User: The target is the flagellar protein FliS, and the binder is an antibody Fv.

Target sequence: MNPHLKYKAVQSYSWTRIDMLILIYDQAVATLNEGARLIEQSKLSELPPVNLKALRILLAIADGLDLEKGDLPAQILRLVVYALDQIKTQSAESWKSAASVMNTLREGFVEIQDEARQDEYEGRIPALDAVG

Starting Fv: VH: DVQLQESGPSLVKPSQTLSLTCSVTGDVSLVRSLSWIRKFPGNRLEYMGYVNDDDDTYYNPSLKSRISITRDTSKNQYYLDLNSVTTEDTATYYCANTKLRYWGQGTLVTVSA VL: DIVLTQSPATLSVTPGNSVSLSCRASQSVEFFLHWYQQKSHESPRLLIKYIIELYSGIPSRFSGSGSGTDFTLSINSVETEDFGMYFCQQSWELPFTFGGGTKLEIK

The two are predicted to dock like this:
């Protein structure tokens, strides 16, 4: 990811601590995969609290987006809305698909974090948490 | 904690420009984009538009050619200009962050001959 | 523009009773429906974001429900400080729009 795109990806959110972004995405992926596993095991009576947790995490991700910042936040929002739609079902495949989409976003932020840490180590930018 | 406060004239004559300032104090980082909203007599709320920290703007099409929203980052101030006002522009004007979480107290602007 | 229609326009209630306020959208707003309270001479105060999420500092007697186009704000055991105007607002598309409001008043 080029440096300009890295700044725009982080600027899609109203809070810019990238480690906090990665944490919430980690929680989204873990919760979506837990829901898929419950459905596969026919443990549907245990699904509602996991569904609510997934819903709240996905809404928190959406709430963090600054949609006025252009096309990238809008693209991220479309993927979050896709995930929200998938958890309306009791389909393990749908929940896994949502987890996969959210993991792709998470991996993108991990890549930005690794590149920002290397740039900070080499003196090309200030510490990432100081941006924030 | 962040504070927003509107200031400007409370009376404007028809055909003039209504100009308001929103001053942001406290944790200004909580306001990355600033919106203007107005409340008409009879409690109808209208979203007017925003300016963000990249100076991108959005204007409600209902106000399109009459509205301008600008900012001065050195002063943490945001400005609303509404041209060619009529009595139908009489309203309480609010500034708020674009997520509409932090609101100013509002300022009543009356448009009257 | 997405039109939000609130009903009833006025709701009279005795403190201690529970009420429900309705908001209906002219098209789906997904989860992007929010509720505000506005008391006389005050600015709007966010109560509920994203249909169900209670905003920080808001009492738990407030709750939200609904989906897509049909939304409800519920107040369990209304208190005297709850009287005032209530607005729904959508942030699904620009321009953001508000409902016409429901006035909650003492019976």
């Amino acid at each position: 990811m080029n440096p300009h795109l890295k700044y725009k990806a982080v600027q899609s959110y109203s809070w810019t601590r990238i480690d906090m972004l990665i944490l919430i995405y980690d929680q989204a992926v873990a919760t979506l995969n837990e829901g898929a596993r419950l459905i596969e095991q026919s443990k549907l009576s245990e699904l509602p609290p996991v569904n609510l947790k997934a819903l709240r995490i996905l809404l928190a991700i959406a709430d963090g987006l600054d949609l006025e910042k252009g096309d990238l936040p809008a693209q991220i929002l479309r993927l979050v809305v896709y995930a929200l739609d998938q958890i309306k079902t009791q389909s393990a495949e749908s929940w896994k698909s949502a987890a996969s989409v959210m993991n792709t976003l998470r991996e993108g932020f991990v890549e930005i974090q690794d590149e920002a840490r290397q740039d900070e180590y080499e003196g090309r930018i200030p510490a990432l948490d100081a941006v924030g | 904690d962040v504070q927003l406060q509107e200031s400007g004239p409370s009376l404007v004559k028809p055909s003039q420009t209504l100009s308001l300032t929103c001053s942001v104090t406290g944790d200004v980082s909580l306001v990355r984009s600033l919106s203007w909203i107005r409340k008409f007599p009879g409690n109808r709320l209208e979203y007017m538009g925003y300016v963000n920290d990249d100076d991108d703007t959005y204007y409600n099409p209902s106000l399109k050619s009459r509205i301008s929203i600008t900012r001065d980052t050195s002063k943490n101030q945001y400005y609303l200009d509404l041209n060619s006002v009529t009595t139908e522009d009489t309203a309480t004007y609010y500034c708020a962050n674009t997520k509409l979480r932090y609101w100013g107290q509002g300022t009543l602007v009356t448009v009257s001959a | 523009d997405i039109v939000l229609t609130q009903s009833p326009a006025t709701l009279s209630v005795t403190p201690g009773n529970s009420v429900s306020l309705s908001c209906r959208a002219s098209q789906s707003v997904e989860f992007f429906l929010h509720w505000y309270q506005q008391k006389s001479h005050e600015s709007p105060r966010l109560l509920i974001k994203y249909i169900i999420e209670l905003y920080s500092g808001i009492p738990s007697r407030f709750s939200g429900s609904g989906s897509g186009t049909d939304f409800t704000l519920s107040i369990n055991s209304v208190e005297t400080e709850d009287f005032g105007m209530y607005f729904c607002q959508q942030s699904w598309e620009l321009p953001f729009t508000f409902g016409g409001g429901t006035k909650l008043e003492i019976k």

What is the site like?

Reply: With each chain numbered sequentially, not by an antibody scheme, VL faces a helical patch of target L55, L59, L77, V81 and L84. VH faces target D63 and the charged loop carrying D66, E68 and K69. The structures and every effect on binding are computed predictions, not measurements.

User: Does VH N52K weaken binding?

Reply: Yes, it is predicted to weaken it greatly. VH N52 rests against target E68 and hydrogen-bonds to its backbone, whereas the mutant has no reliable pose. Lysine may be too long to replace that short polar link.

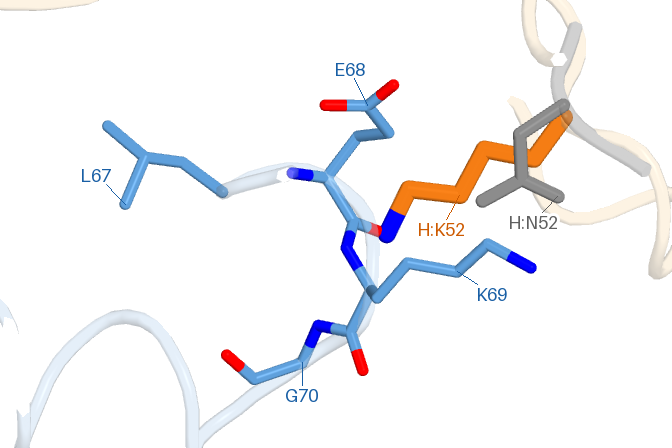
VH N52K overlaid on the starting pose near target E68 and K69, with the old side chain gray, the new orange and target residues blue. Only one of the repeated predictions is pictured each time, with dashes for its possible hydrogen bonds; only those that persist from model to model count as bonds in the text.

User: Is complex formation favoured or disfavoured by VH Y50R?

Reply: Strongly disfavoured, in the prediction. The tyrosine lies against target E68, and with arginine the Fv cannot be placed with confidence. An opposite charge apparently does not make up for the ring.

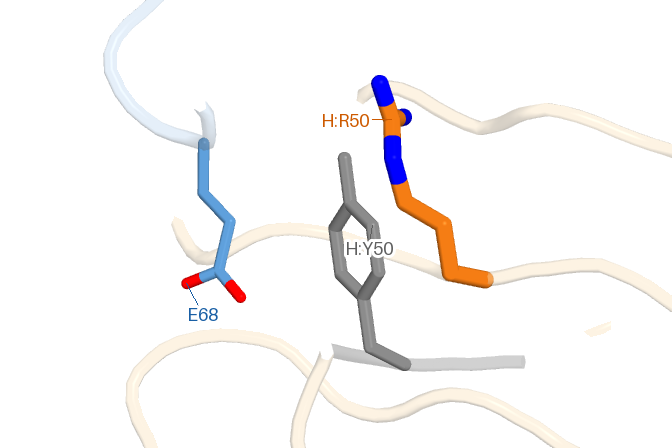
VH Y50R beside target E68.

User: How would binding shift with VH T98V, VL E30H and VL I52L together?

Reply: It is predicted to strengthen, making this mutant the incumbent, the best design so far and the base for further substitutions. VH V98 packs against target E68, which threonine only grazes. VL H30 keeps the contact with target V81 and removes a negative charge near target D85.

Meanwhile, VL L52 retains little contact with target L55, and VH R32 loses its contacts with target Y13 and S14 and its proximity to the like-charged K69. Better packing and less repulsion could explain the gain, but no single substitution can take the credit.

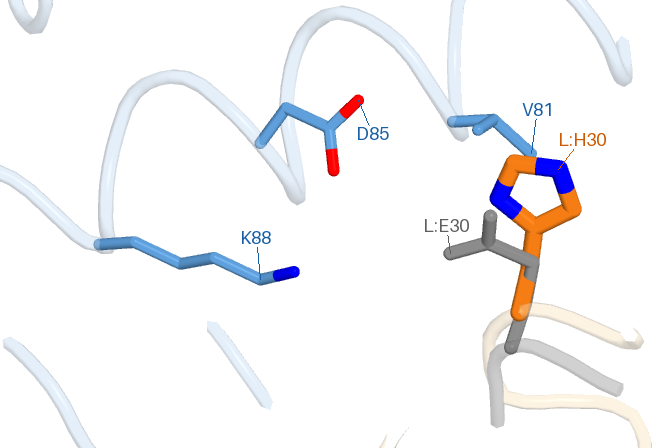
VL E30H near target V81, D85 and K88.

User: Which direction does binding move with VH R32K?

Reply: Predicted binding stays about level, so arginine remains. In the incumbent it only brushes target G132, while lysine hydrogen-bonds to the backbone of target S14. That bond seems to add little.

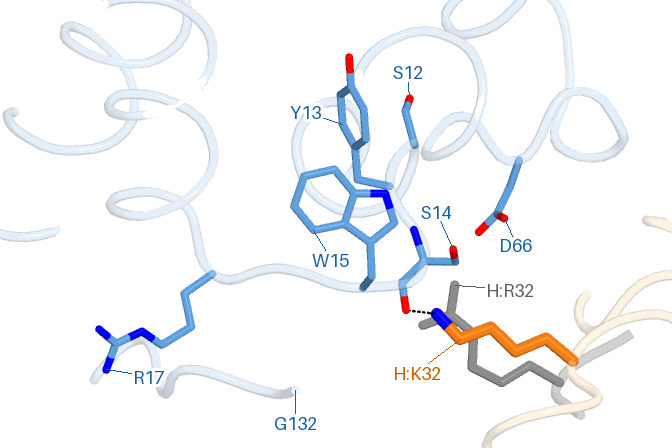
VH R32K with target S14, D66 and G132 among its neighbours.

User: Is VH V98D a gain, a loss or neutral?

Reply: A large predicted loss. Valine sits against target E68, and the aspartate mutant has no dependable pose. Placing a carboxylate beside an acidic loop probably causes repulsion.

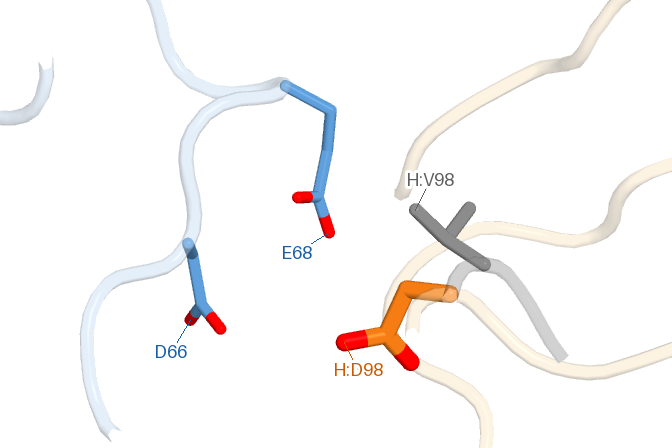
VH V98D overlaid on the incumbent's pose near target D66 and E68.

User: Does combining VH R32K, VH Y50R and VH R101S weaken binding?

Reply: Yes, modelled binding falls sharply, with no convincing placement. The substitutions remove the ring against target E68 and VH R101's salt bridge to target D63, while VH R32 has little contact to lose. VH Y50R, damaging alone in the starting design, may be enough, so the cost of VH R101S is unknown.

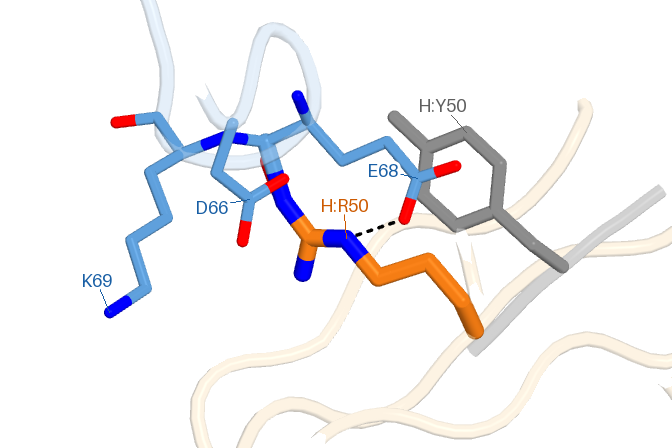
VH Y50R near target D66, E68 and K69.

User: Does VH K99R favour or disfavour the complex?

Reply: The complex is computed to be heavily disfavoured. Lysine hydrogen-bonds to the backbone of target D63 and L65, and arginine leaves the pose uncertain. Since the charge is unchanged, the fit of lysine's compact tip probably matters.

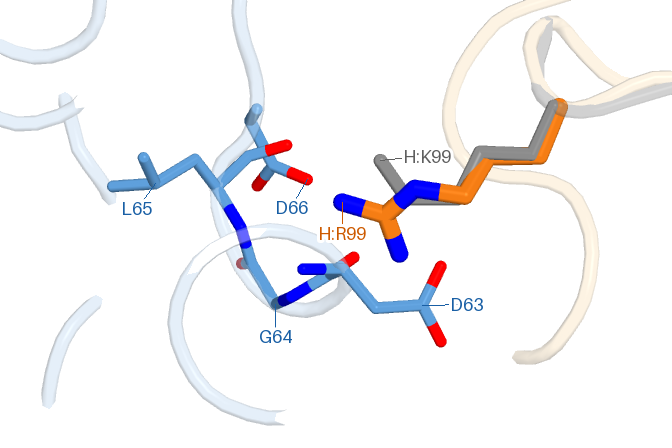
VH K99R overlaid on the incumbent's pose near target D63 and L65.

User: How would binding shift if the Fv took on VL F96Y?

Reply: It is expected to strengthen, and this mutant becomes the incumbent. Neither ring touches the target consistently. Elsewhere, VL E53 gains packing against target R56, but the contacts do not clearly explain the improvement.

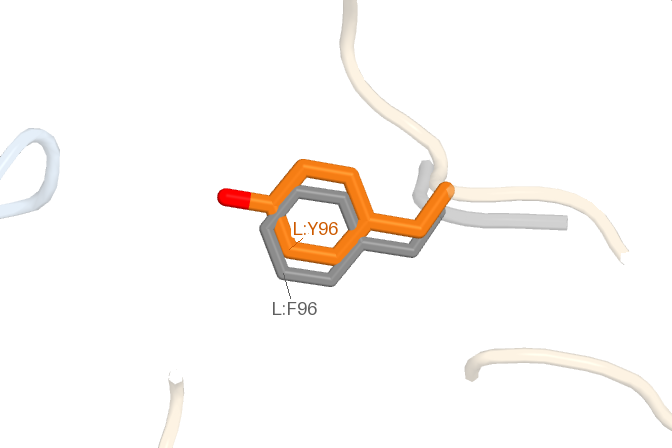
VL F96Y, with no target residue close enough to draw.

User: Which way does binding move with VH K99N, VH R101Y and VL F31D?

Reply: Far downward, by prediction, and no trustworthy pose emerges. In the incumbent, VH K99 bonds to the backbone of target L65, VH R101 pairs with target D63, and VL F31 covers target L55, L59 and L84. Removing positive charges near an acid and putting aspartate against leucines both look costly, but their effects cannot be separated.

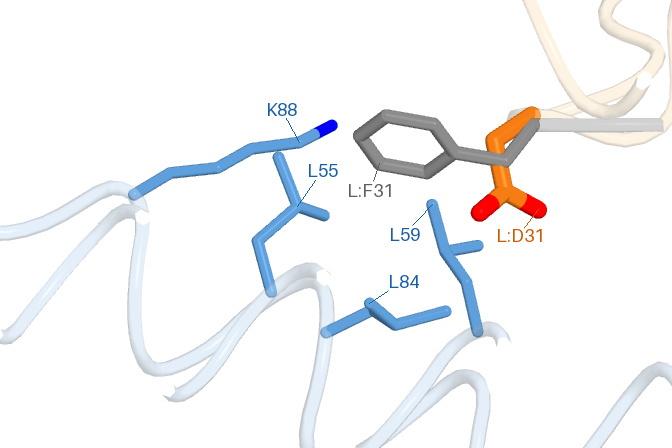
VL F31D overlaid on the incumbent's pose near target L55, L59, L84 and K88.

User: Label VL F31Y as gain, loss or neutral.

Reply: A predicted gain, carried forward as the incumbent. Tyrosine keeps phenylalanine's contacts with target L55, L59 and L84 and also reaches K88. A ring with a polar tip plausibly suits a hydrophobic patch with a charged rim.

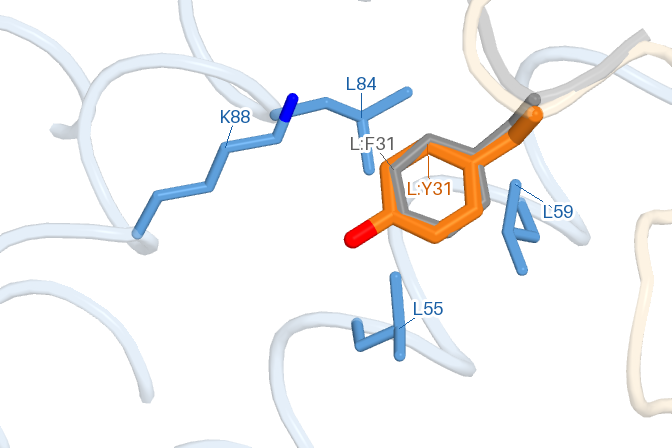
VL F31Y among target L55, L59, L84 and K88.

User: Does VL Y31I weaken binding or strengthen it?

Reply: It weakens modelled binding severely. Isoleucine still touches target L59 and L84 but loses L55 and K88, and VL E53 stops packing against target R56. Hydrophobicity without the ring's reach seems insufficient.

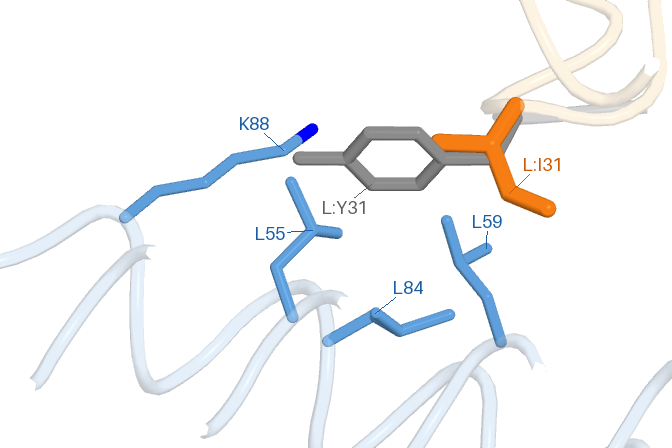
VL Y31I among target L55, L59, L84 and K88.

User: Is complex formation favoured or disfavoured by VH K99Y?

Reply: Greatly disfavoured, as computed. Tyrosine removes the amine that bonds to the backbone of target D63 and L65, and the pose is unresolved. Together with the arginine result, this suggests a specific need for lysine.

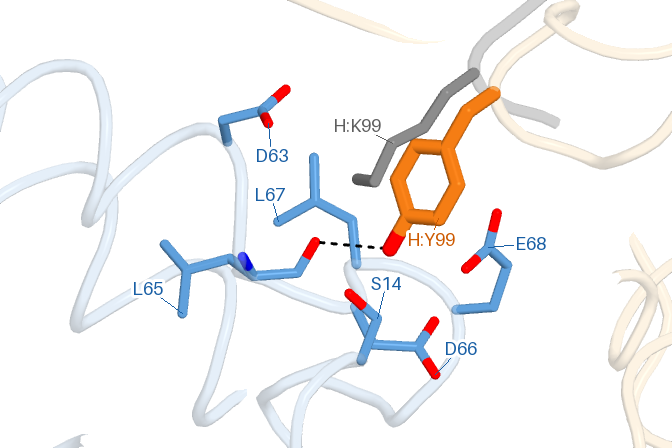
VH K99Y near target D63, L65 and D66.

User: How would binding respond to VH Y50P?

Reply: It is predicted to weaken a great deal. Proline, like tyrosine, contacts target E68, but VH S33 loses its hydrogen bond and packing with that glutamate. Proline may distort the surface that holds it.

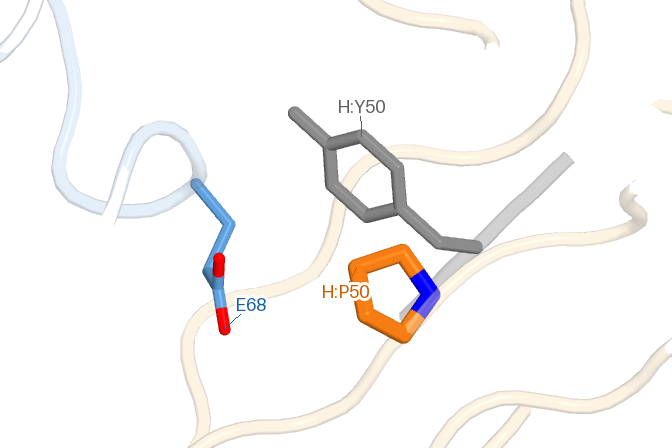
VH Y50P beside target E68.

User: Which direction does binding take with VH Y50D?

Reply: Steeply downward, in the model. Aspartate loses the packing against target E68 and finds no lasting contact, although VH R32 gains a salt bridge to target D66. With arginine and proline also faring badly, the aromatic side chain itself probably matters.

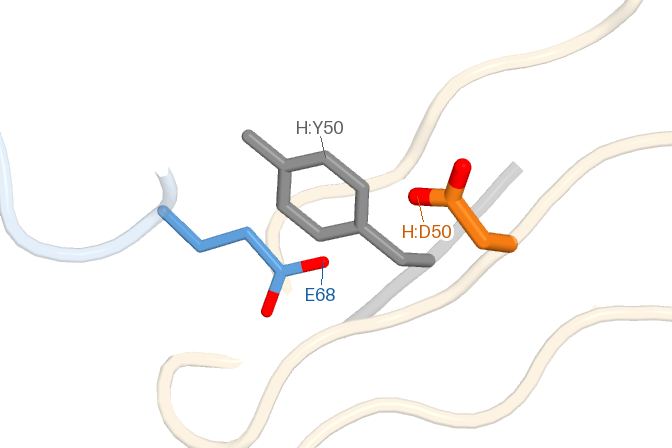
VH Y50D beside target E68.

User: Is VL Y50I a gain, a loss or neutral?

Reply: A predicted loss. Isoleucine preserves packing against target L59 and D63 but cannot make tyrosine's hydrogen bond to D63, a likely cause. VL E53's packing against target R56 also goes. New contacts elsewhere, including VH R32 with target D66 and VL F32 with target A62, do not compensate.

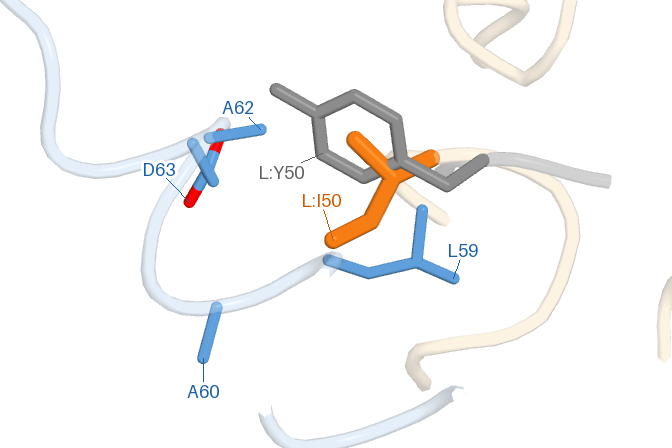
VL Y50I near target L59, A62 and D63.

User: Does VL Y50W weaken binding or strengthen it?

Reply: It is predicted to weaken it greatly. Tryptophan keeps the packing against target L59 and D63 and the hydrogen bond to D63, and adds A62. VL K49 gains packing against target D63, but VL W92 loses target V81. The larger ring may shift VL, though the contacts do not fully explain so large a drop.

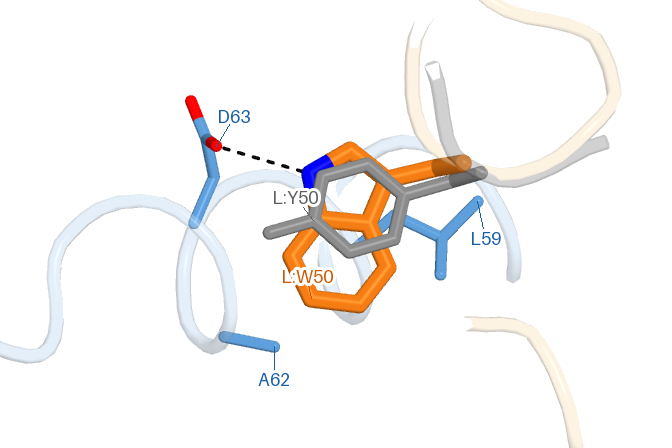
VL Y50W near target L59, A62 and D63.

User: Which design is best overall?

Reply: The incumbent carrying VH T98V with VL E30H, F31Y, I52L and F96Y. It is predicted to bind far better than the start, with a confidently modelled interface.

Its sequence: VH: DVQLQESGPSLVKPSQTLSLTCSVTGDVSLVRSLSWIRKFPGNRLEYMGYVNDDDDTYYNPSLKSRISITRDTSKNQYYLDLNSVTTEDTATYYCANVKLRYWGQGTLVTVSA VL: DIVLTQSPATLSVTPGNSVSLSCRASQSVHYFLHWYQQKSHESPRLLIKYILELYSGIPSRFSGSGSGTDFTLSINSVETEDFGMYFCQQSWELPYTFGGGTKLEIK

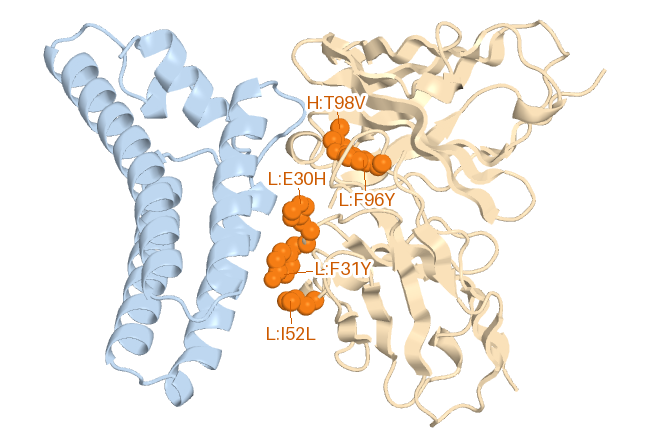
The final complex, with the target pale blue, the binder pale orange and side chains that differ from the start as orange spheres.

User: What does this target want from a binder?

Reply: At the charged loop, the predictions favour surrounding target E68 with aromatic VH Y50 and the small hydrogen-bonding VH S33 and N52. Nonpolar VH V98 joins them, though its benefit is not isolated. Lysine is preferred at VH 99, against the target backbone. Salt bridges, none tested alone, link VH D53 and D54 to target K69, VH R101 and VL K49 to target D63, and VL E53 to target R56.

On the helices, they favour tyrosine at VL 31 to span the target's leucines and K88, and at VL 50 to pack against target L59 and bond to D63. VL H30, F32 and W92 cover target V81, and tyrosine at VL 96 appears to help indirectly.

They argue against aspartate beside target E68, lysine at VH 52, replacing VH Y50 or K99, isoleucine at VL 31 or 50, and tryptophan at VL 50. Even at this acidic loop, fit appears to matter more than added positive charge.